Our target was Tail protein X, and our binder was an antibody Fv made of a VH and a VL chain. The site spanned several of the target's strands, the loops beside them and part of a helix.

The target sequence: MTQYITRQFDELDAICHRFYGRTQGTVETVMAVNRDLSDLMPILPQGLVIELPDLPQPEATETLRIWST

The starting Fv: VH: EVQLVESGGALVQPGRSLRLSCAASGFTFSLDNMHWVRQAPGKGLEWVSGISASATHTGYADSVKGRFTISRDNAKNSLYLQVNSLRAEDTALYYCVKDPVVFIDKGGPANEGEYWGQGTLVTVSS VL: DIVMTQFPLSLPVTPGEPASISCRSSQSLLSPNGIQVVDWYLQKPGQSPQLLIYLSSIQASGVPDRFSGSGSGTDFTLKISRVEAEDVGVYYCMQAFEPTTFGQGTRLEIK

Co-folded model of the target and the binder:
Amino acid sequence: MTQYITRQFDELDAICHRFYGRTQGTVETVMAVNRDLSDLMPILPQGLVIELPDLPQPEATETLRIWST
Amino acid sequence: EVQLVESGGALVQPGRSLRLSCAASGFTFSLDNMHWVRQAPGKGLEWVSGISASATHTGYADSVKGRFTISRDNAKNSLYLQVNSLRAEDTALYYCVKDPVVFIDKGGPANEGEYWGQGTLVTVSS
Amino acid sequence: DIVMTQFPLSLPVTPGEPASISCRSSQSLLSPNGIQVVDWYLQKPGQSPQLLIYLSSIQASGVPDRFSGSGSGTDFTLKISRVEAEDVGVYYCMQAFEPTTFGQGTRLEIK
């Protein structure tokens, strides 16, 4: 499991976007793993250790691309 | 490669205003915290201001609070510092600074360094 | 504001010998998680500052092994195990709580 060390002015959604490549489906999961994090939001204090769990990549939405054959 | 290029510094009289700019390239500007740091001639470093990635949070040194305003335009990859009511003690080289990004673990994204521009000179003289 | 006090302010060193620079903060820099965001910079003549050490003890990318950082609470130290001619410049410590503050600088010179 990867850890991130916060800097002054850090925002959780930016951290998640950088690490996972997206914010969708990530911020909520990271908050669940880091139980006390919600009390510190929206701007994180410096020197905080954030646990970043492995998450599955979002599946391609090929079923949403309908061809009129 | 990361590049930070400051501009807008000039020689001005006390009480005037300037707008400093920093053009960023080579990284995803919208995800990074940014800062202004200044250095008076022959003197040490002084943090001036910082701004979060979304621009929702800003901070200022007491010496500039109320006179300087930091901002950013993430669509233009640009950081700004509006410097009002300039005083002789504001004379300095003003640096644009990108925060480092540090992950602790194997297999995570590569860490990012801290980057400084070359600075833009503001001289306040009557 | 947190005051960072560096000493010595001037440090003449013979090449090949060790050097040590101290930085003291006016209050503890220990975060609730035990992390200390204290960074060390080198400004070589005519250049922008460059990061050497972050989080009090972690070498930045590309920094030679001869540079190390340590410290806890209010007392922090940068050590250079063997000074080389390229190490000349002004060294700054920095604490990252708002407002961010730097030490006064230590000028390292070859004697």

The structures and binding effects here all came from model predictions, and experiments might tell a different story. Numbering runs sequentially along each chain rather than by an antibody scheme. Binder residues carry the label VH or VL, and unlabelled residues belong to the target.

At the start, CDR-H1 and CDR-H2 gathered around the target loop from Q8 to E11, with CDR-H1 also reaching R18 on the helix. CDR-H3 lay along the strand from T2 to I5, while VL covered R7, Q8 and the stretch from Q46 to V49. In each round, a script made mutations in the running best, and the result was compared with it.

## Round 1: VH 33, 102 and 105, VL 31

We began with VH N33->W + VH V102->L + VH D105->V + VL S31->H, which the calculation strongly disfavored. No reliable complex emerged, so we could only reason from the old contacts. VH N33 had rested against F9 while hydrogen bonding to D10 and the Q8 backbone. Tryptophan could hardly have reproduced that compact polar arrangement. But VH D105 and VL S31 had also made hydrogen bonds, to T2 and the G47 backbone, so the blame could not be assigned.

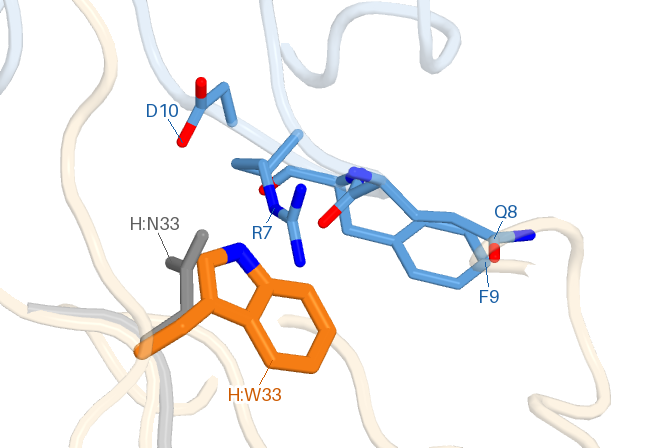
VH N33->W beside target R7, Q8, F9 and D10, with the old side chain gray, the new one orange and the target residues blue. These views use one predicted model apiece and draw its polar contacts as dashes; a bond that most other predictions lack is treated as absent in the text.

## Round 2: VH 32, 35 and 105, VL 98

VH D32->P + VH H35->N + VH D105->T + VL E98->I was predicted to be severely damaging. The proline gave up a salt bridge to R18, and the threonine lost the hydrogen bond to T2. Although VL I98 touched both Q8 and F9, the F9 ring lost its contacts with VH position 35 and the framework residue VH W47, and VH S52 no longer pressed against E11. A loosened hold on this loop was one plausible cause.

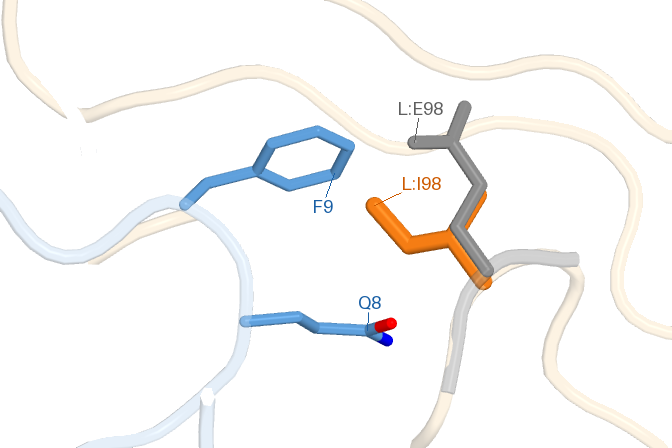
VL E98->I with target Q8 and F9.

## Round 3: VH 50 and 108, VL 31 and 98

Next came VH G50->E + VH G108->P + VL S31->R + VL E98->Q, and the calculation disfavored it. VL R31 hydrogen bonded to the backbone of Q46 instead of G47, and VL Q98 stayed against Q8. In CDR-H2, VH E50 put a charged side chain against F9, while VH H35 and VH W47 lost that ring and VH S52 lost its packing with E11. The glutamate may have intruded on space that glycine had left open.

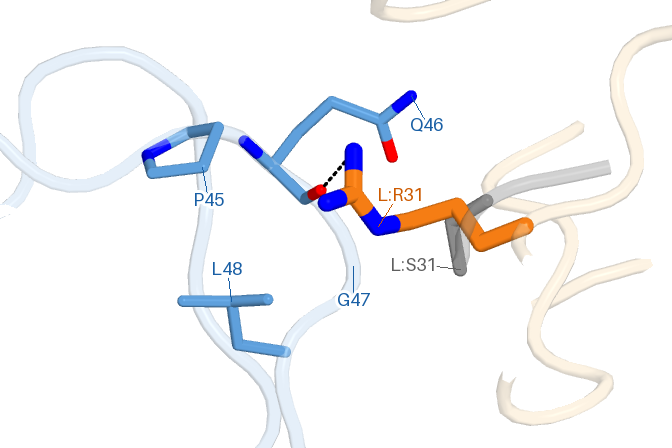
VL S31->R beside target P45, Q46, G47 and L48.

## Round 4: VH 31, 54 and 99, VL 55

For VH L31->K + VH S54->D + VH D99->S + VL L55->R, the prediction was heavy damage. The Fv could not be placed with confidence, but the old contacts suggested mismatched chemistry. Lysine replaced a leucine lying against A14, H17 and the positive R18. Aspartate replaced a serine bonded to the negative E11. Either could have brought like charges together, and the arginine also removed a hydrophobic partner of I5.

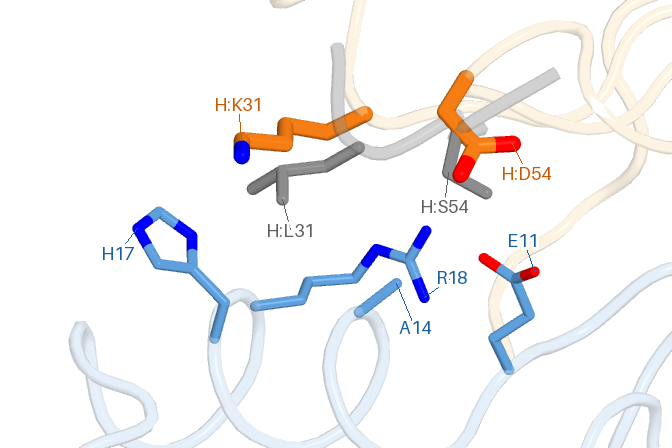
VH L31->K + VH S54->D with target E11, A14, H17 and R18.

## Round 5: VH 31 and 102, VL 31 and 33

The combination VH L31->N + VH V102->T + VL S31->N + VL N33->R was disfavored by the calculation. It did gain contacts, including a backbone hydrogen bond from VH T102 to I5 and a salt bridge from VL R33 to D36. VH N31, however, kept only the backbone bond to R18 and gave up the leucine's packing along the helix. Perhaps the new polar contacts could not repay that loss, since polar groups must shed water to pair up.

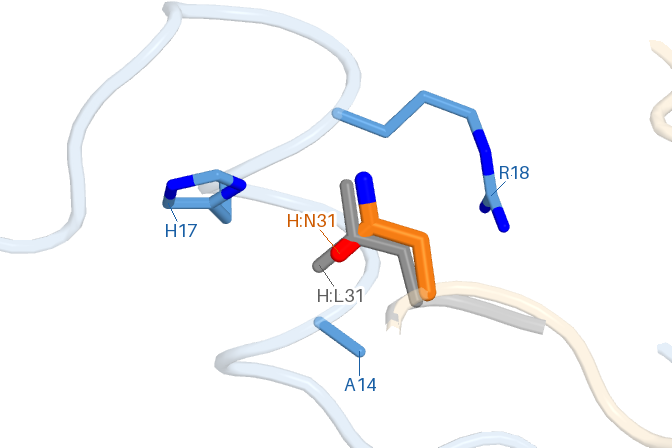
VH L31->N next to target A14, H17 and R18.

## Round 6: VH 104

The single mutation VH I104->L was predicted to be tolerated, with essentially no change. This CDR-H3 residue kept its backbone hydrogen bond with Q3 and still leaned on I5. A main-chain bond needs no particular side chain, and the two hydrophobic isomers apparently served I5 equally well. The starting design remained the running best.

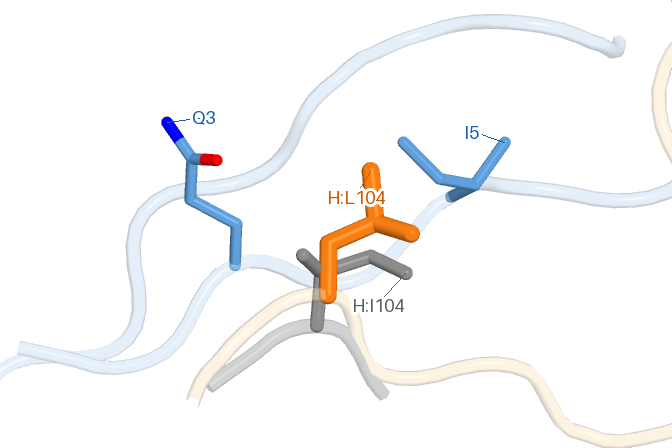
VH I104->L with target Q3 and I5.

## Round 7: VH 103

One residue earlier in CDR-H3, VH F103->Y was favored by the calculation and became the running best. The phenylalanine had sat among T2, Y4, R18, F19 and L52, between strands and helix, and the tyrosine retained T2, Y4 and F19. Its neighbours gained contacts: VH D99 with R7, VH V101 with Y4 and VH I104 with Q3. Meanwhile, VH L31 lost A14, and VH E112 lost its salt bridge to R18.

Here the credit belonged to one mutation, yet the new hydroxyl showed no hydrogen bond to the target. A reasonable inference was that tyrosine settled the whole loop more snugly along the strand.

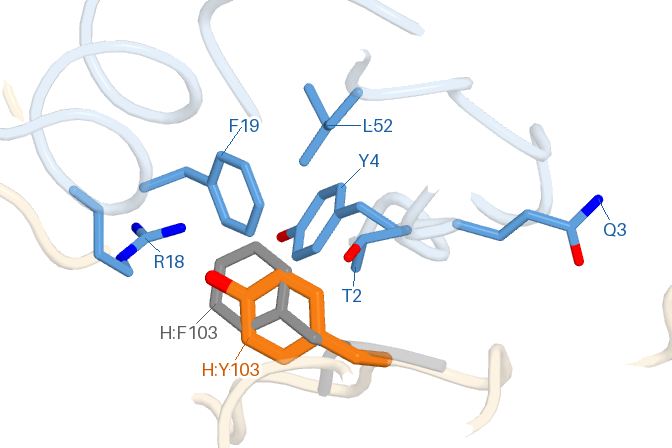
VH F103->Y among target T2, Q3, Y4, R18, F19 and L52.

## Round 8: VH 57 and 105, VL 33 and 37

On top of that tyrosine, VH H57->R + VH D105->N + VL N33->S + VL V37->L was predicted to be advantageous, and all four mutations were carried forward. In CDR-H2, the histidine had touched P42 and I43. The arginine kept I43, lay against F9 and hydrogen bonded to the D10 backbone, a suitable job for a long side chain with a polar tip.

In CDR-L1, the larger VL L37 reached G47 as well as Q46, and VL S33 maintained a contact with V49. VH N105 kept T2 but not Q3. The arginine and leucine looked the likeliest contributors, although neither was tried alone.

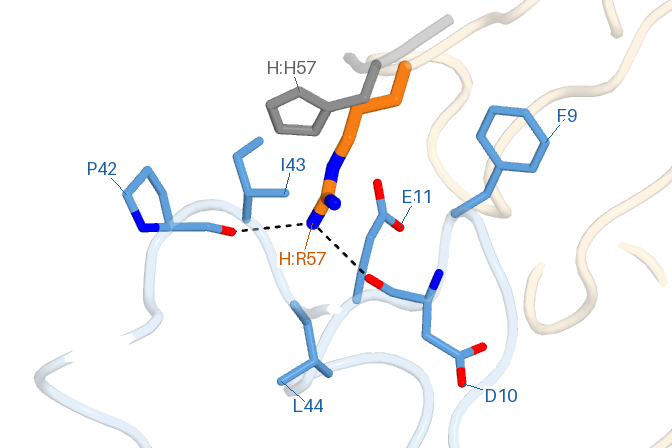
VH H57->R near target F9, D10, P42 and I43.

## Round 9: VH 59 and 104, VL 96 and 98

VH G59->M + VH I104->K + VL A96->H + VL E98->Y was sharply disfavored by the calculation. The lysine preserved the backbone bond to Q3 and the contact with I5, so the visible losses lay elsewhere. VH M59 now pressed on Q8 and F9, while VH W47 lost F9, VH S52 lost its packing with E11 and VH R57 lost its bond to D10. As in round 3, replacing a glycine beside F9 may have displaced the target loop.

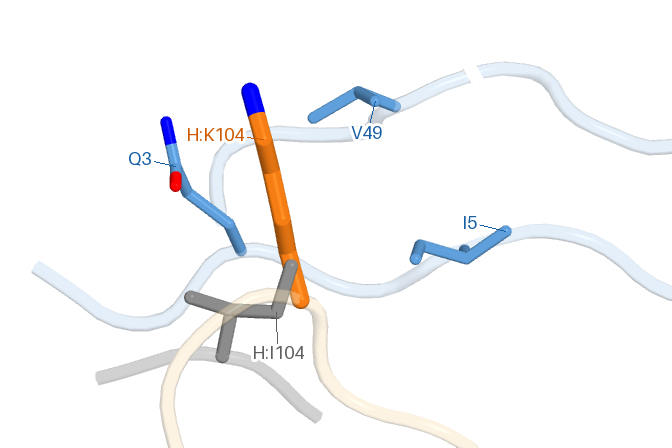
VH I104->K with target Q3, I5 and V49.

## Round 10: VH 32, 56 and 100, VL 55

With VH D32->T + VH T56->V + VH P100->L + VL L55->P, the prediction was roughly neutral, and the running best stayed. The salt bridge to R18, the threonine's hydrogen bond to E11 and the VL contacts with I5 all disappeared, while VH L100 still met R7. New hydrogen bonds, from VL A96 to Q46 and VL T100 to Q8, may have compensated. Alternatively, the lost contacts may never have contributed much.

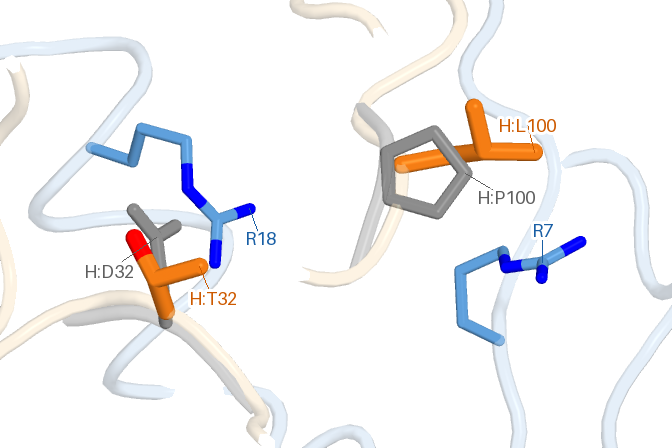
VH P100->L + VH D32->T with target R7 and R18.

## Round 11: VH 101 and 104, VL 35 and 97

Then came VH V101->W + VH I104->T + VL I35->F + VL F97->Y, predicted to be tolerated but no improvement, so it was not kept. VH T104 added a hydrogen bond to Q3 while holding its old contacts. The larger aromatics found no new partners: VH W101 lost Y4, VL F35 lost G47 and VL Y97 only grazed Q46. The salt bridge from VH D32 to R18 again vanished without a net penalty, which suggested it was dispensable.

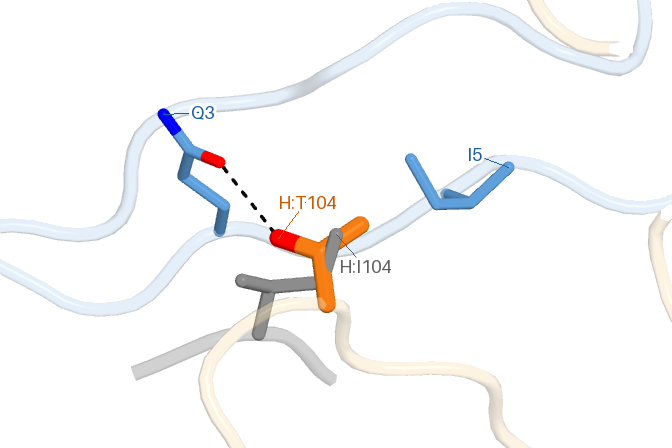
VH I104->T beside target Q3 and I5.

## Round 12: VH 50 and 99, VL 39 and 99

VH G50->Y + VH D99->G + VL D39->S + VL P99->I was predicted to be highly damaging, and it yielded no trustworthy arrangement of the complex. In the running best, VH D99 had formed a salt bridge with R7, with VL D39 close by. Removing both acids may have left that arginine without a countercharge. The tyrosine offered another explanation, since it again put bulk where a glycine had bordered F9.

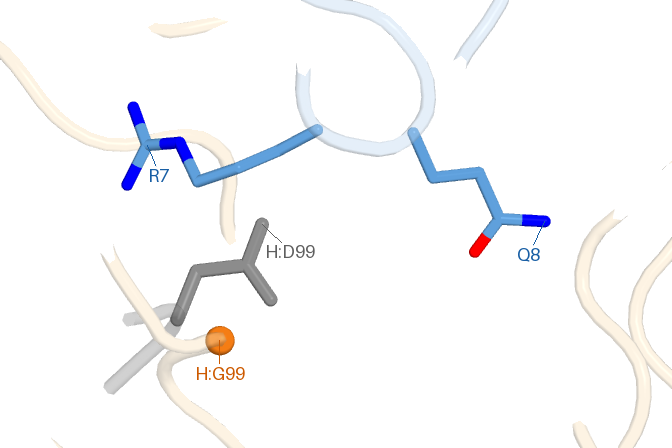
VH D99->G with target R7 and Q8.

## Round 13: VH 58

VH T58->S was neither favored nor disfavored by the calculation, and the threonine stayed. This CDR-H2 position only brushed F9 before and after, so the missing methyl group probably had little to do at the interface.

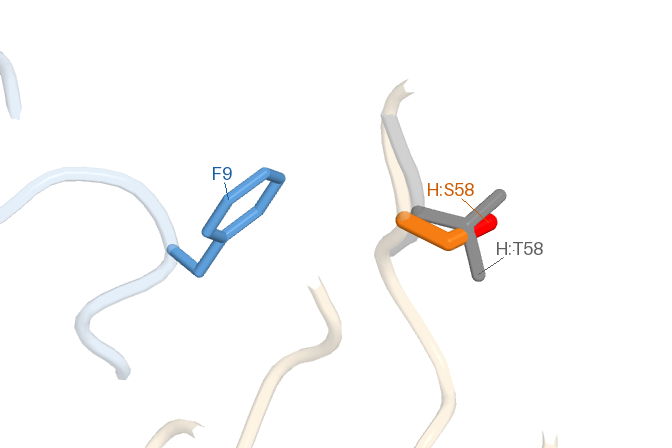
VH T58->S near target F9.

## Round 14: VL 39

For VL D39->Q, in CDR-L1, the predicted effect was neutral, leaving the running best unchanged. The aspartate had made only marginal contact with R7, whereas the longer glutamine hydrogen bonded to it. Gaining a bond may have balanced losing a nearby charge. At least with VH D99 present, this position did not appear to need an acid.

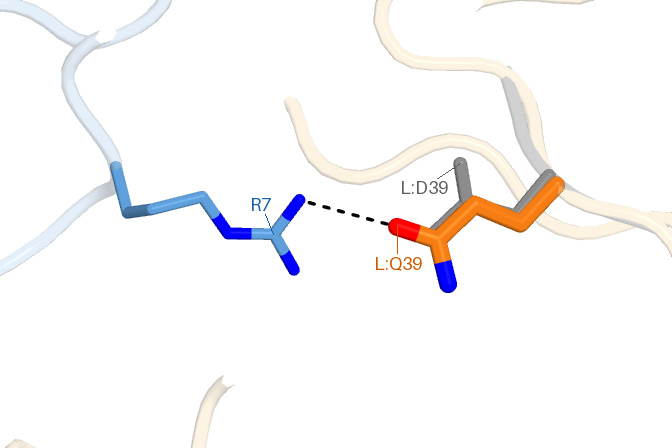
VL D39->Q beside target R7.

## Round 15: VH 52 and 104, VL 35 and 37

The set VH S52->N + VH I104->M + VL I35->Y + VL L37->Y was strongly disfavored by the calculation. The methionine preserved the strand contacts, and VL Y37 gained a hydrogen bond to the G47 backbone, although VL Y35 lost G47 and VL S33 lost V49. In CDR-H2, VH N52 let go of E11, and the bonds from VH T56 to E11 and VH R57 to D10 went too, despite a new backbone bond from VH A53 to E11. Disruption of that network was a plausible cause, as was crowding by the tyrosines.

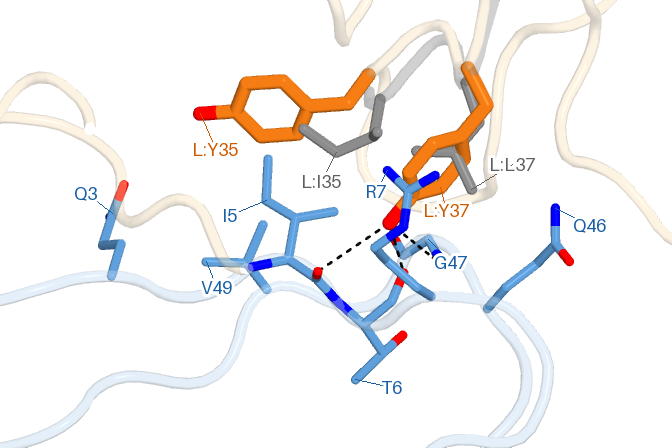
VL L37->Y + VL I35->Y among target I5, R7, Q46, G47 and V49.

## What the predictions favored

The best design overall came from round 8. It carried VH H57->R + VH F103->Y + VH D105->N + VL N33->S + VL V37->L, was favored over the start, and had a confidently predicted interface.

Its sequence was: VH: EVQLVESGGALVQPGRSLRLSCAASGFTFSLDNMHWVRQAPGKGLEWVSGISASATRTGYADSVKGRFTISRDNAKNSLYLQVNSLRAEDTALYYCVKDPVVYINKGGPANEGEYWGQGTLVTVSS VL: DIVMTQFPLSLPVTPGEPASISCRSSQSLLSPSGIQLVDWYLQKPGQSPQLLIYLSSIQASGVPDRFSGSGSGTDFTLKISRVEAEDVGVYYCMQAFEPTTFGQGTRLEIK

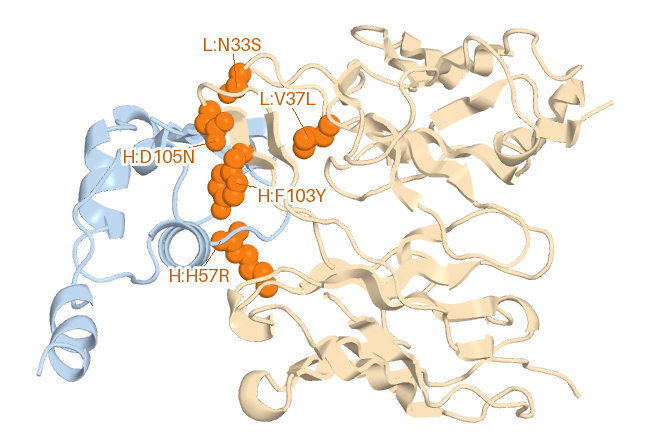
The whole final complex, with the target pale blue, the binder pale orange and the side chains that differ from the start as orange spheres.

So what did this target want? Along the strand from T2 to I5, the predictions favored backbone pairing through VH positions 102 and 104, with tyrosine at VH 103 against Y4 and F19. That tyrosine was the only gain traced to a single mutation, while VH 104 accepted leucine as readily as isoleucine.

Around the loop from R7 to E11, the favored design offered an acid, VH D99, to R7 and enclosed F9 with the rings of VH H35 and VH W47. Small polar side chains at VH N33, VH S52 and VH S54 supplied hydrogen bonds, and VH R57 reached the D10 backbone. On the flanks, it used aliphatic side chains: VH L31 against the helix, and VL I35 and VL L37 against the stretch from Q46 to V49.

The warnings came from combined mutations, so they remained inferences. The predictions argued against bulk at VH 33, 50 and 59, against polar replacements for VH L31, and against like charges beside E11 or R18. They could spare the salt bridge from VH D32, but disfavored every design in which VH W47 lost F9 or VH S52 lost its packing with E11, whatever contacts it gained elsewhere.